Biochemist: A tyrosine on one of the target's helices lies in the middle of this site. The target is a DUF1488 family protein from Rhodobacterales, and the binder is a 67-residue minibinder.

The target sequence is: MDVLGKTKDGAAYRVAIGLDGKPPVELWVSDALLSSEYGRDARVSHTEAYEWIAANQHALADAARVLANGKTPRAPYDGLALAEES

The starting binder is: SNISEETYQAYRERYPFMIKQIVRQLMKQGLYTKEQVREFLKDFELSEEELRILVEVILRALKEAQQ

In silico complex, binder last:
């Protein structure tokens, strides 16, 4: 799991997630999701974002597998998206 | 170059999973020097002061993980 930086519009963190036997996927973790998880109205810091992403990396990998199969993960991961999926 | 025990413990309490993950990645890649750790962390977009502190936190955590 690697945090690649932010999306072009600055609204989400780009997270590279390895999937067994498959190329890594890019998962977008929005600032809105992170603010909600921390109980805030404002954006979280990069350090706080990384901490949450690292703490949740196995759940994020599971969510990425669900999204790759064309399904929606359960809350609170239902707002996650894969980068190249139109 | 050094950080207080209070600062170190505060980071350990606030960012335990980030520290654990960074230390694991550094050890996996064989990165142990101050300059190597700084280079690894440059993508975090931290202020110079935040970067300086985090580098020292990670260096200490890295030494403890090797014991």
């Amino acid at each position: 799991m690697d945090v690649l930086g932010k999306t072009k519009d600055g609204a989400a963190y780009r997270v590279a997630i390895g999937l067994d036997g498959k190329p890594p996927v890019e998962l977008w973790v929005s600032d809105a999701l992170l603010s909600s998880e921390y109980g805030r109205d404002a954006r979280v810091s990069h350090t706080e974002a990384y901490e949450w992403i690292a703490a949740n990396q196995h759940a994020l990998a599971d969510a990425a597998r669900v999204l790759a199969n064309g399904k929606t993960p359960r809350a609170p991961y239902d707002g996650l998206a894969l980068a190249e999926e139109s | 170059s050094n950080i207080s025990e209070e600062t170190y413990q505060a980071y350990r309490e606030r960012y335990p999973f980030m520290i654990k993950q960074i230390v694991r990645q550094l050890m996996k890649q064989g990165l142990y020097t101050k300059e190597q750790v700084r280079e690894f962390l440059k993508d975090f977009e931290l202020s110079e002061e935040e970067l300086r502190i985090l580098v020292e936190v990670i260096l200490r955590a890295l030494k403890e993980a090797q014991q």

How does the binder meet that tyrosine?

Structural biologist: The structures and every shift in binding come from computation, not measurement. The tyrosine is target Tyr50, and binder Met18, Gln21 and Ile22 from helix 2 gather around it with Phe44 from helix 3. Nearby, binder Tyr15 and Phe17 rest on target Glu51, while binder Gln25 hydrogen-bonds to target Asp2. Each step makes swaps in the binder and is compared with the reference, the best design so far.

Biochemist: What does P16Y/M18N do?

Structural biologist: It is predicted to diminish binding sharply. Binder Pro16 only grazes target Glu51, but Met18 lies against target Thr47, Tyr50 and Glu51. The variant has no reliable placement on the target. Shorter, polar asparagine may fill that space poorly, though the two swaps cannot be separated.

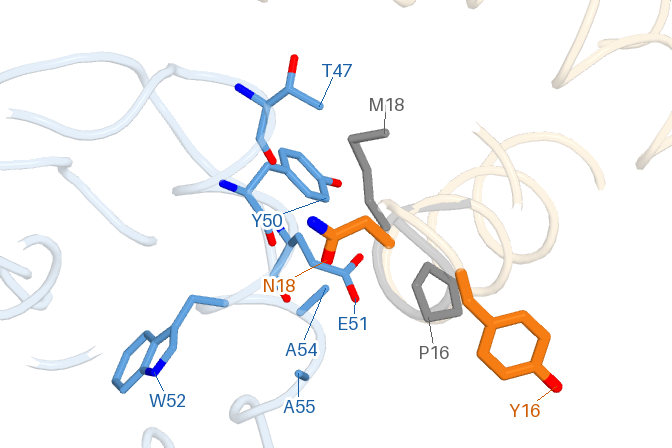
P16Y/M18N, with old side chains gray, new ones orange, and target residues including Thr47, Tyr50 and Glu51 blue. These views use one predicted model apiece and draw its polar contacts as dashes; some don't hold up in repeat predictions, and the text doesn't count them.

Biochemist: And M18E alone?

Structural biologist: That is predicted to be very damaging, and the binder's position becomes uncertain. A carboxylate replaces methionine's flexible, nonpolar chain beside target Glu51, so charge repulsion and the cost of burying a charge are plausible causes.

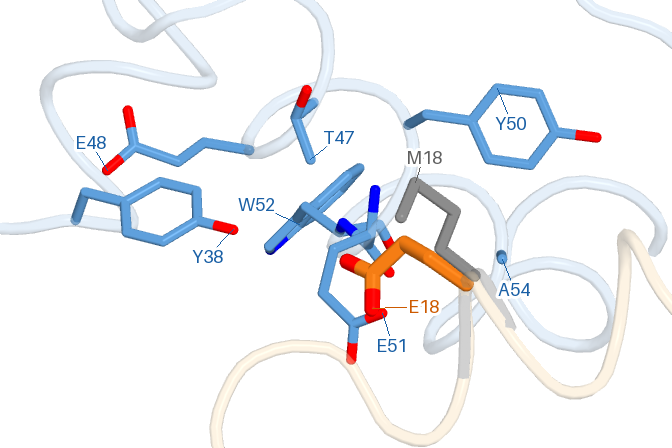
M18E beside target Thr47, Tyr50 and Glu51.

Biochemist: What about Q21Y?

Structural biologist: The swap is predicted to diminish binding greatly. Binder Gln21 fits against target Met1 and Tyr50 and hydrogen-bonds to target Gln57. With tyrosine, no dependable complex emerges; a rigid ring probably cannot reproduce the slim amide's fit.

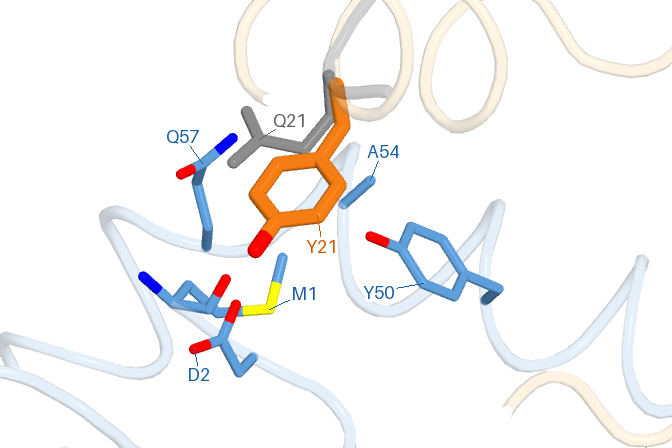
Q21Y among target Met1, Tyr50 and Gln57.

Biochemist: How does the pair F17Y/Q21Y fare?

Structural biologist: It is predicted to be severely damaging, with no settled binding arrangement. Binder Phe17 normally covers target Glu51, Ala54 and Ala55. Since Q21Y does badly alone, this says little about the added hydroxyl at position 17.

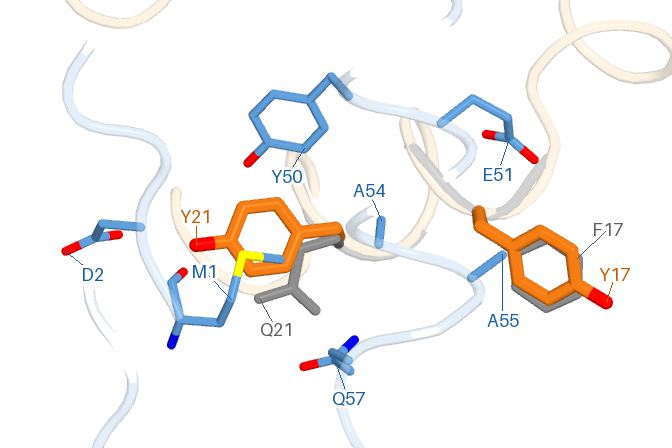
F17Y/Q21Y near target Tyr50, Glu51, Ala54 and Gln57.

Biochemist: What happens with L54F, in helix 4?

Structural biologist: It is predicted to boost binding, and becomes the reference. Neither side chain keeps in contact with the target. Elsewhere, binder Gln25 gains hydrogen bonds to target Tyr50 and the Val3 backbone, and binder Asp43 forms a backbone-to-backbone hydrogen bond with target His46, while binder Tyr15 leaves target Thr47. The larger residue may adjust how the binder's helices sit together, an indirect effect.

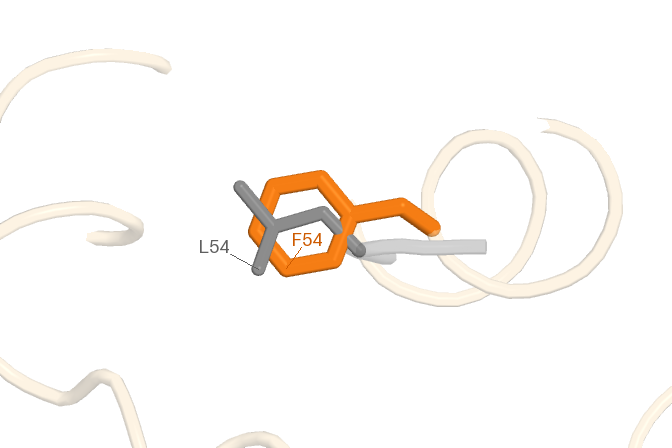
L54F, with no target residue near enough to be drawn.

Biochemist: And D43H, in helix 3?

Structural biologist: This step is predicted to diminish binding steeply. Binder Asp43 leans on target His46 as well as making that backbone bond, and the variant cannot be placed with confidence. Histidine has the same backbone, so its bulk or the lost charge may be responsible.

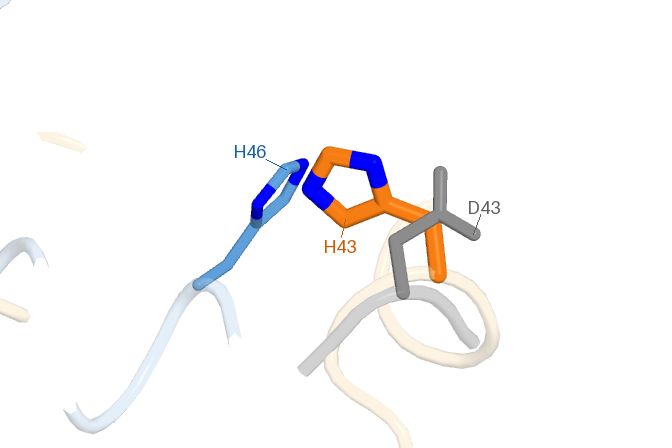
D43H next to target His46.

Biochemist: What does F44Y do next door?

Structural biologist: It is predicted to be highly damaging. In the reference, binder Phe44 nestles against target His46, Thr47 and Tyr50, with a backbone hydrogen bond to Thr47. One added hydroxyl leaves the complex ill-defined, perhaps because it would be buried without a partner.

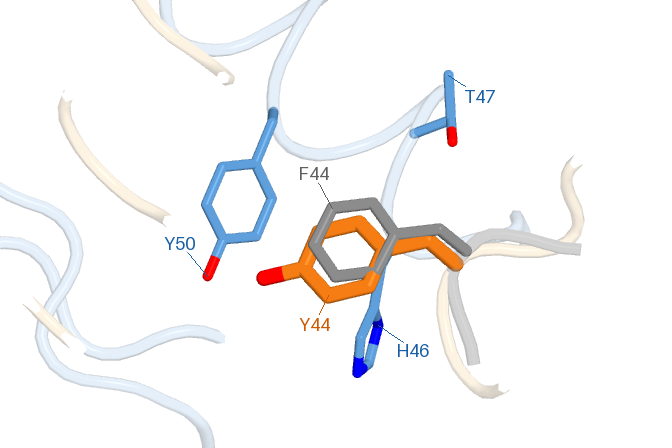
F44Y beside target His46, Thr47 and Tyr50.

Biochemist: And F44W?

Structural biologist: Tryptophan is predicted to be advantageous, and is carried forward. Of phenylalanine's partners, it holds only target Tyr50 here. Binder Arg14, Tyr15 and Pro16 gain contact with target Glu51, Thr47 and Ala54, respectively, while binder Phe17 loses target Ile53, and binder Gln21 loses target Asp2 and its bond to the Val3 backbone. A broader ring may cover Tyr50 better, but these mixed changes don't settle the cause.

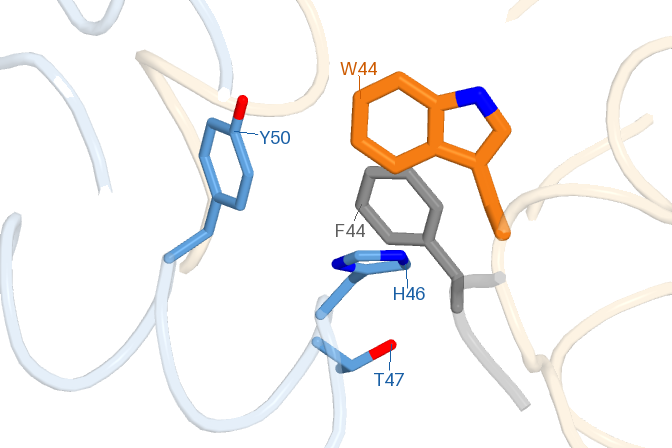
F44W with target His46, Thr47 and Tyr50.

Biochemist: What comes of R24K/K28R, in helix 2?

Structural biologist: Together they are predicted to boost binding, and both join the reference. Binder Lys24 keeps arginine's salt bridge to target Asp2 but drops its hydrogen bond to the Val3 backbone. Binder Arg28 just brushes target Val3 and Leu4, where lysine had no lasting contact. Binder Phe17 regains target Ile53, and binder Gln21 meets target Asp2 and bonds to the Met1 backbone, while the previous step's gains at binder positions 14 to 16 lapse. Helix 2 may sit better along the target's first residues, though neither swap can take the credit alone.

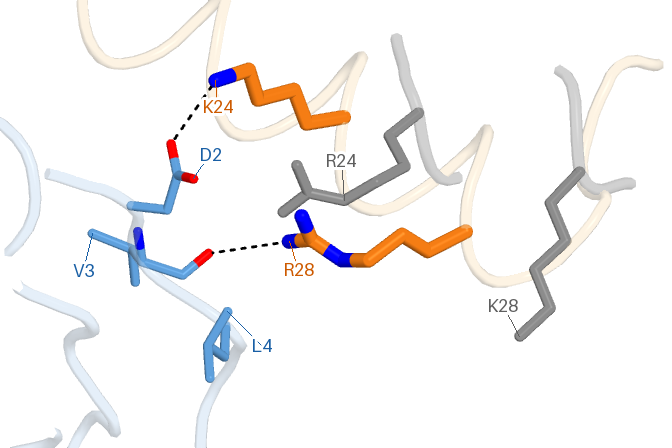
R24K/K28R near target Asp2, Val3 and Leu4.

Biochemist: How about F17G?

Structural biologist: It is predicted to diminish binding drastically. Binder Phe17 now spans target Val3, Tyr50, Ile53, Ala54 and Gln57, a largely nonpolar patch between strand and helix. With glycine, no convincing placement remains. Losing the ring presumably uncovers that patch, and glycine may also loosen helix 2.

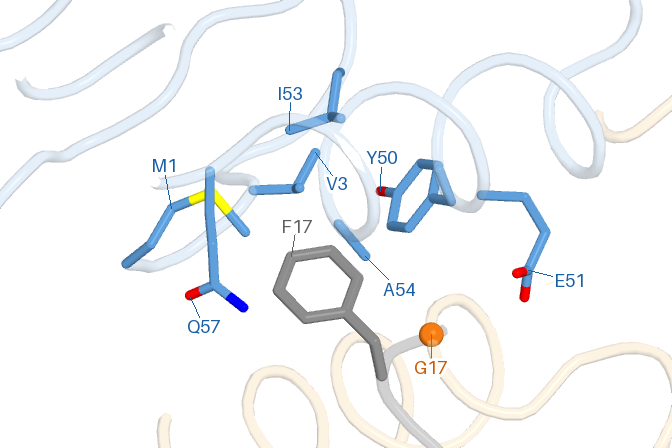
F17G amid target Val3, Tyr50, Ile53, Ala54 and Gln57.

Biochemist: What does Q21Y/W44Y give?

Structural biologist: The combination is predicted to be very damaging, and its binding geometry is unresolved. In the reference, binder Gln21 hydrogen-bonds to the backbone of target Met1 and Val3, while binder Trp44 now covers target His46, Thr47 and Tyr50. Tyrosine has done badly at each position separately, so either could contribute.

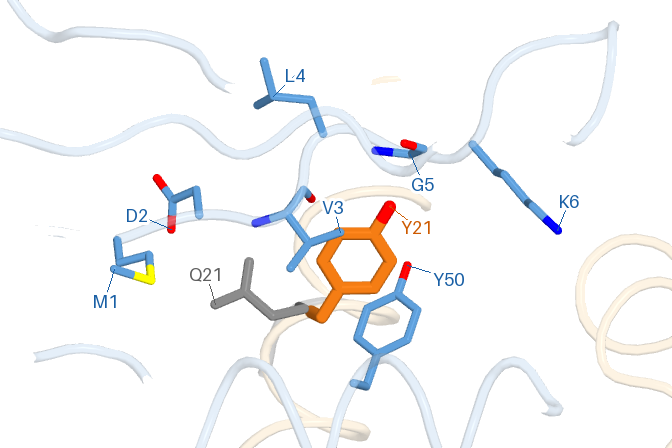
The Q21Y swap of this pair, near target Met1, Asp2, Val3 and Tyr50.

Biochemist: And W44Y by itself?

Structural biologist: Even alone, it is predicted to diminish binding heavily. Tryptophan's seat on target His46, Thr47 and Tyr50 gives way to an uncertain complex. As with F44Y, an aromatic ring tipped with a hydroxyl seems ill-suited here.

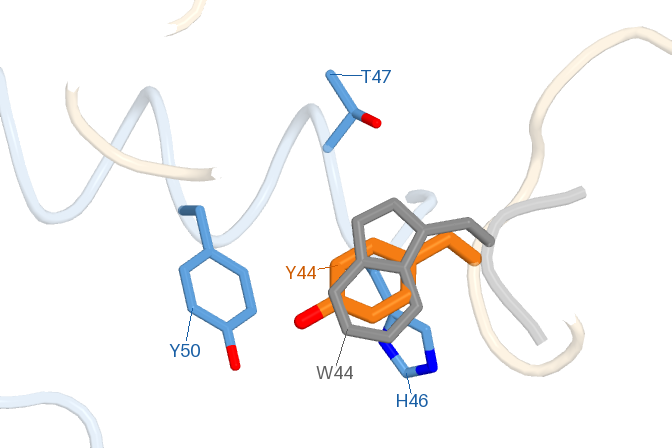
W44Y beside target His46, Thr47 and Tyr50.

Biochemist: What about W44L?

Structural biologist: Leucine is predicted to be severely damaging too, with no trustworthy fit to the target. It is nonpolar but smaller and branched, which suggests that the surface by target His46 and Tyr50 prefers a broad, flat ring.

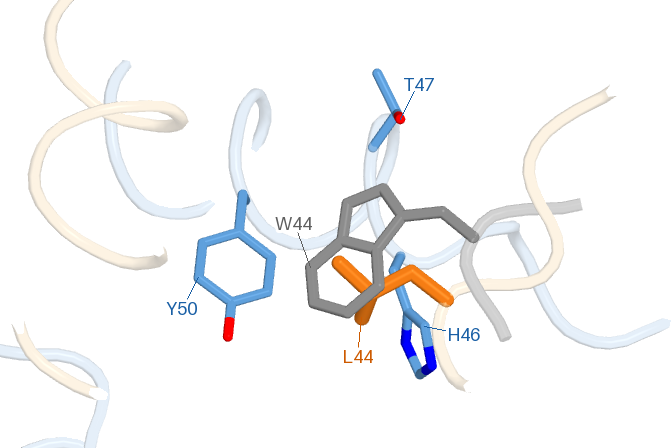
W44L with target His46, Thr47 and Tyr50.

Biochemist: How does Y15R/Q21F turn out?

Structural biologist: This pair is predicted to diminish binding greatly, leaving no clear docking position. Binder Tyr15, in a loop, rests on target Glu51, which arginine could in principle pair with. Phenylalanine, however, cannot make binder Gln21's hydrogen bonds to the target backbone. That is a likely cost, although neither swap is isolated.

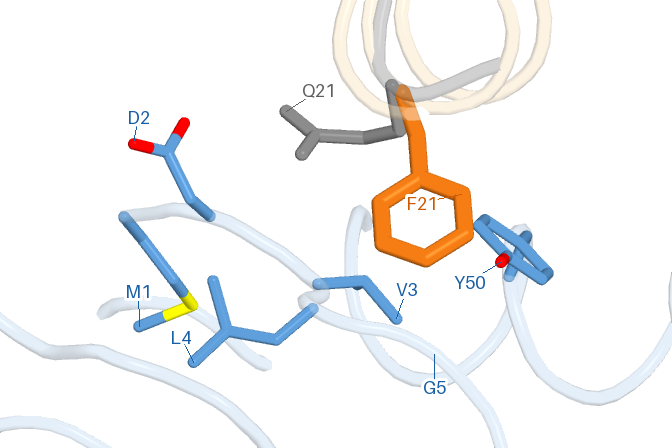
The Q21F swap of this pair, by target Met1, Asp2, Val3 and Tyr50.

Biochemist: And M18W/D43Y?

Structural biologist: That step is predicted to be highly damaging. Binder Met18 tucks against target Thr47 and Tyr50, while binder Asp43 now only skims target His46. The variant finds no definite position. Two large rings may crowd this target helix, but their shares are unknown.

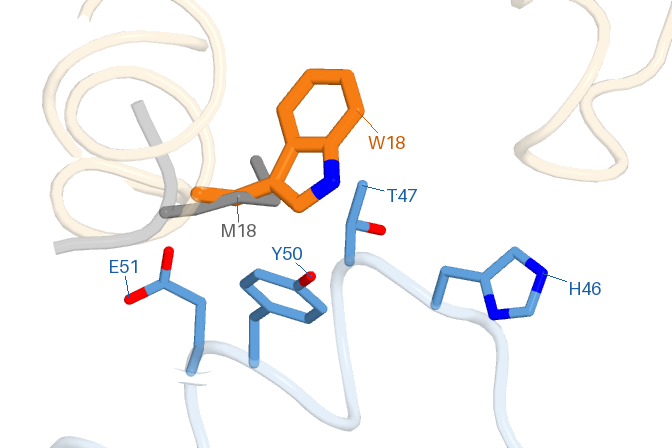
The M18W swap of this pair, near target His46, Thr47, Tyr50 and Glu51.

Biochemist: What does F17H do?

Structural biologist: Histidine is predicted to diminish binding sharply. The binder shifts, and its His17 hydrogen-bonds to target Glu51 and lies on Ala54 and Ala55, giving up Val3, Tyr50, Ile53 and Gln57. Binder Tyr15 and Met18 gain contacts along the target helix, but binder Gln21 loses target Asp2 and Val3. The polar ring appears to favor a polar partner over the nonpolar patch, and the new bonds don't seem to compensate.

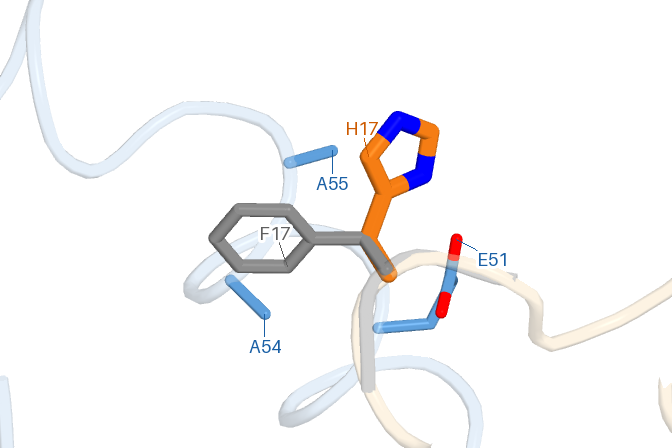
F17H beside target Glu51, Ala54 and Ala55.

Biochemist: What about the loop swaps Y15K/E45Q?

Structural biologist: They are predicted to be very damaging. Binder Lys15 replaces tyrosine's packing against target Glu51 with a salt bridge, while neutral binder Gln45 loses glutamate's salt bridge to target Arg43. Binder Gln21 and Asp43 add hydrogen bonds to target Asp2 and His46, respectively. The lost ring, the lost charge pair or both may outweigh those gains; the contacts alone don't explain so large a drop.

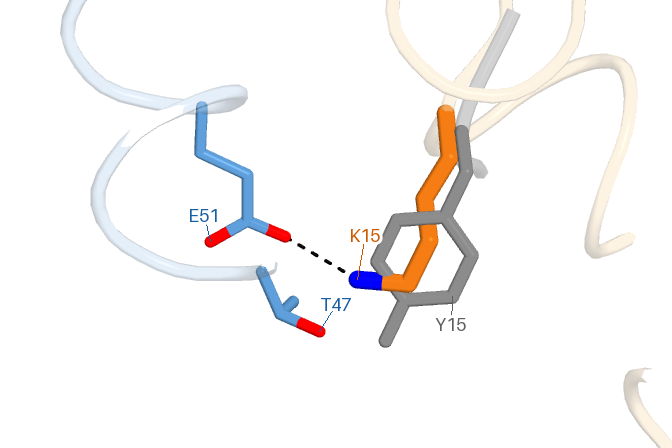
The Y15K swap of this pair, near target Thr47 and Glu51.

Biochemist: And F17L?

Structural biologist: It is predicted to diminish binding by a wide margin. Binder Leu17 keeps target Val3, Ile53 and Ala54 and adds Met1, but misses Tyr50 and Gln57. Binder residues 14 to 16 gain packing, while binder Gln21 loses its bonds to the target backbone. Nonpolar character seems insufficient: the phenyl ring's shape may also hold helix 2 where those bonds can form.

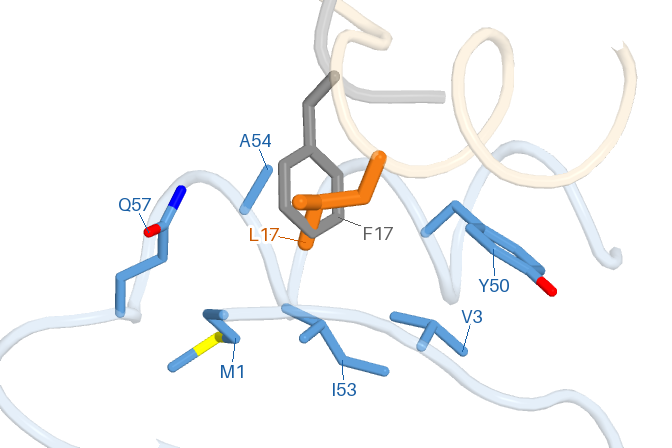
F17L among target Met1, Val3, Tyr50, Ile53 and Ala54.

Biochemist: Which design comes out best overall?

Structural biologist: The one carrying R24K/K28R/F44W/L54F. Together these swaps are predicted to boost binding greatly over the start, and the interface is modelled with confidence.

Its sequence is: SNISEETYQAYRERYPFMIKQIVKQLMRQGLYTKEQVREFLKDWELSEEELRIFVEVILRALKEAQQ

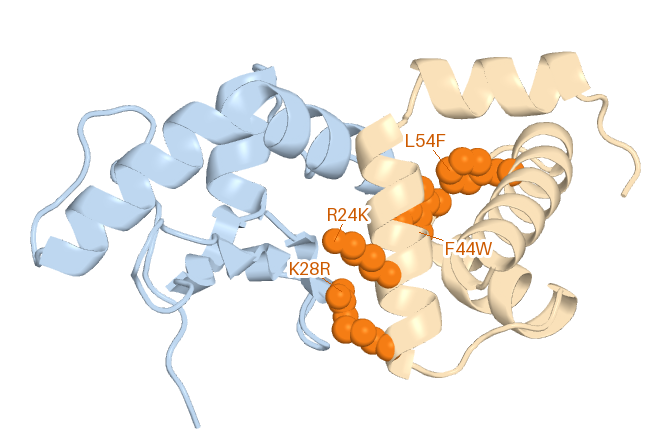
The whole final complex, with the target pale blue, the binder pale orange, and side chains that differ from the start as orange spheres.

Biochemist: So what does this target want from a binder?

Structural biologist: The predictions favor closely fitted, nonpolar side chains around target Tyr50. On the binder, that means phenylalanine at 17 reaching target Val3, Ile53 and Ala54, flexible methionine at 18 against target Thr47, and a broad ring at 44, with tryptophan ahead of phenylalanine. Beside them, binder Gln21 and Gln25 supply amides that bond to the backbone of the target's first residues.

Complementary charges line the rim: binder Arg14, Lys24 and Glu45 pair with target Glu51, Asp2 and Arg43, respectively. Binder Lys24 is favored together with Arg28, and binder Phe54 appears to help from outside the interface.

The predictions disfavor glycine, histidine or leucine at binder position 17, glutamate at 18, tyrosine at 21, histidine at 43, and tyrosine or leucine at 44. They also suggest caution about gaining a new polar contact at the expense of established packing.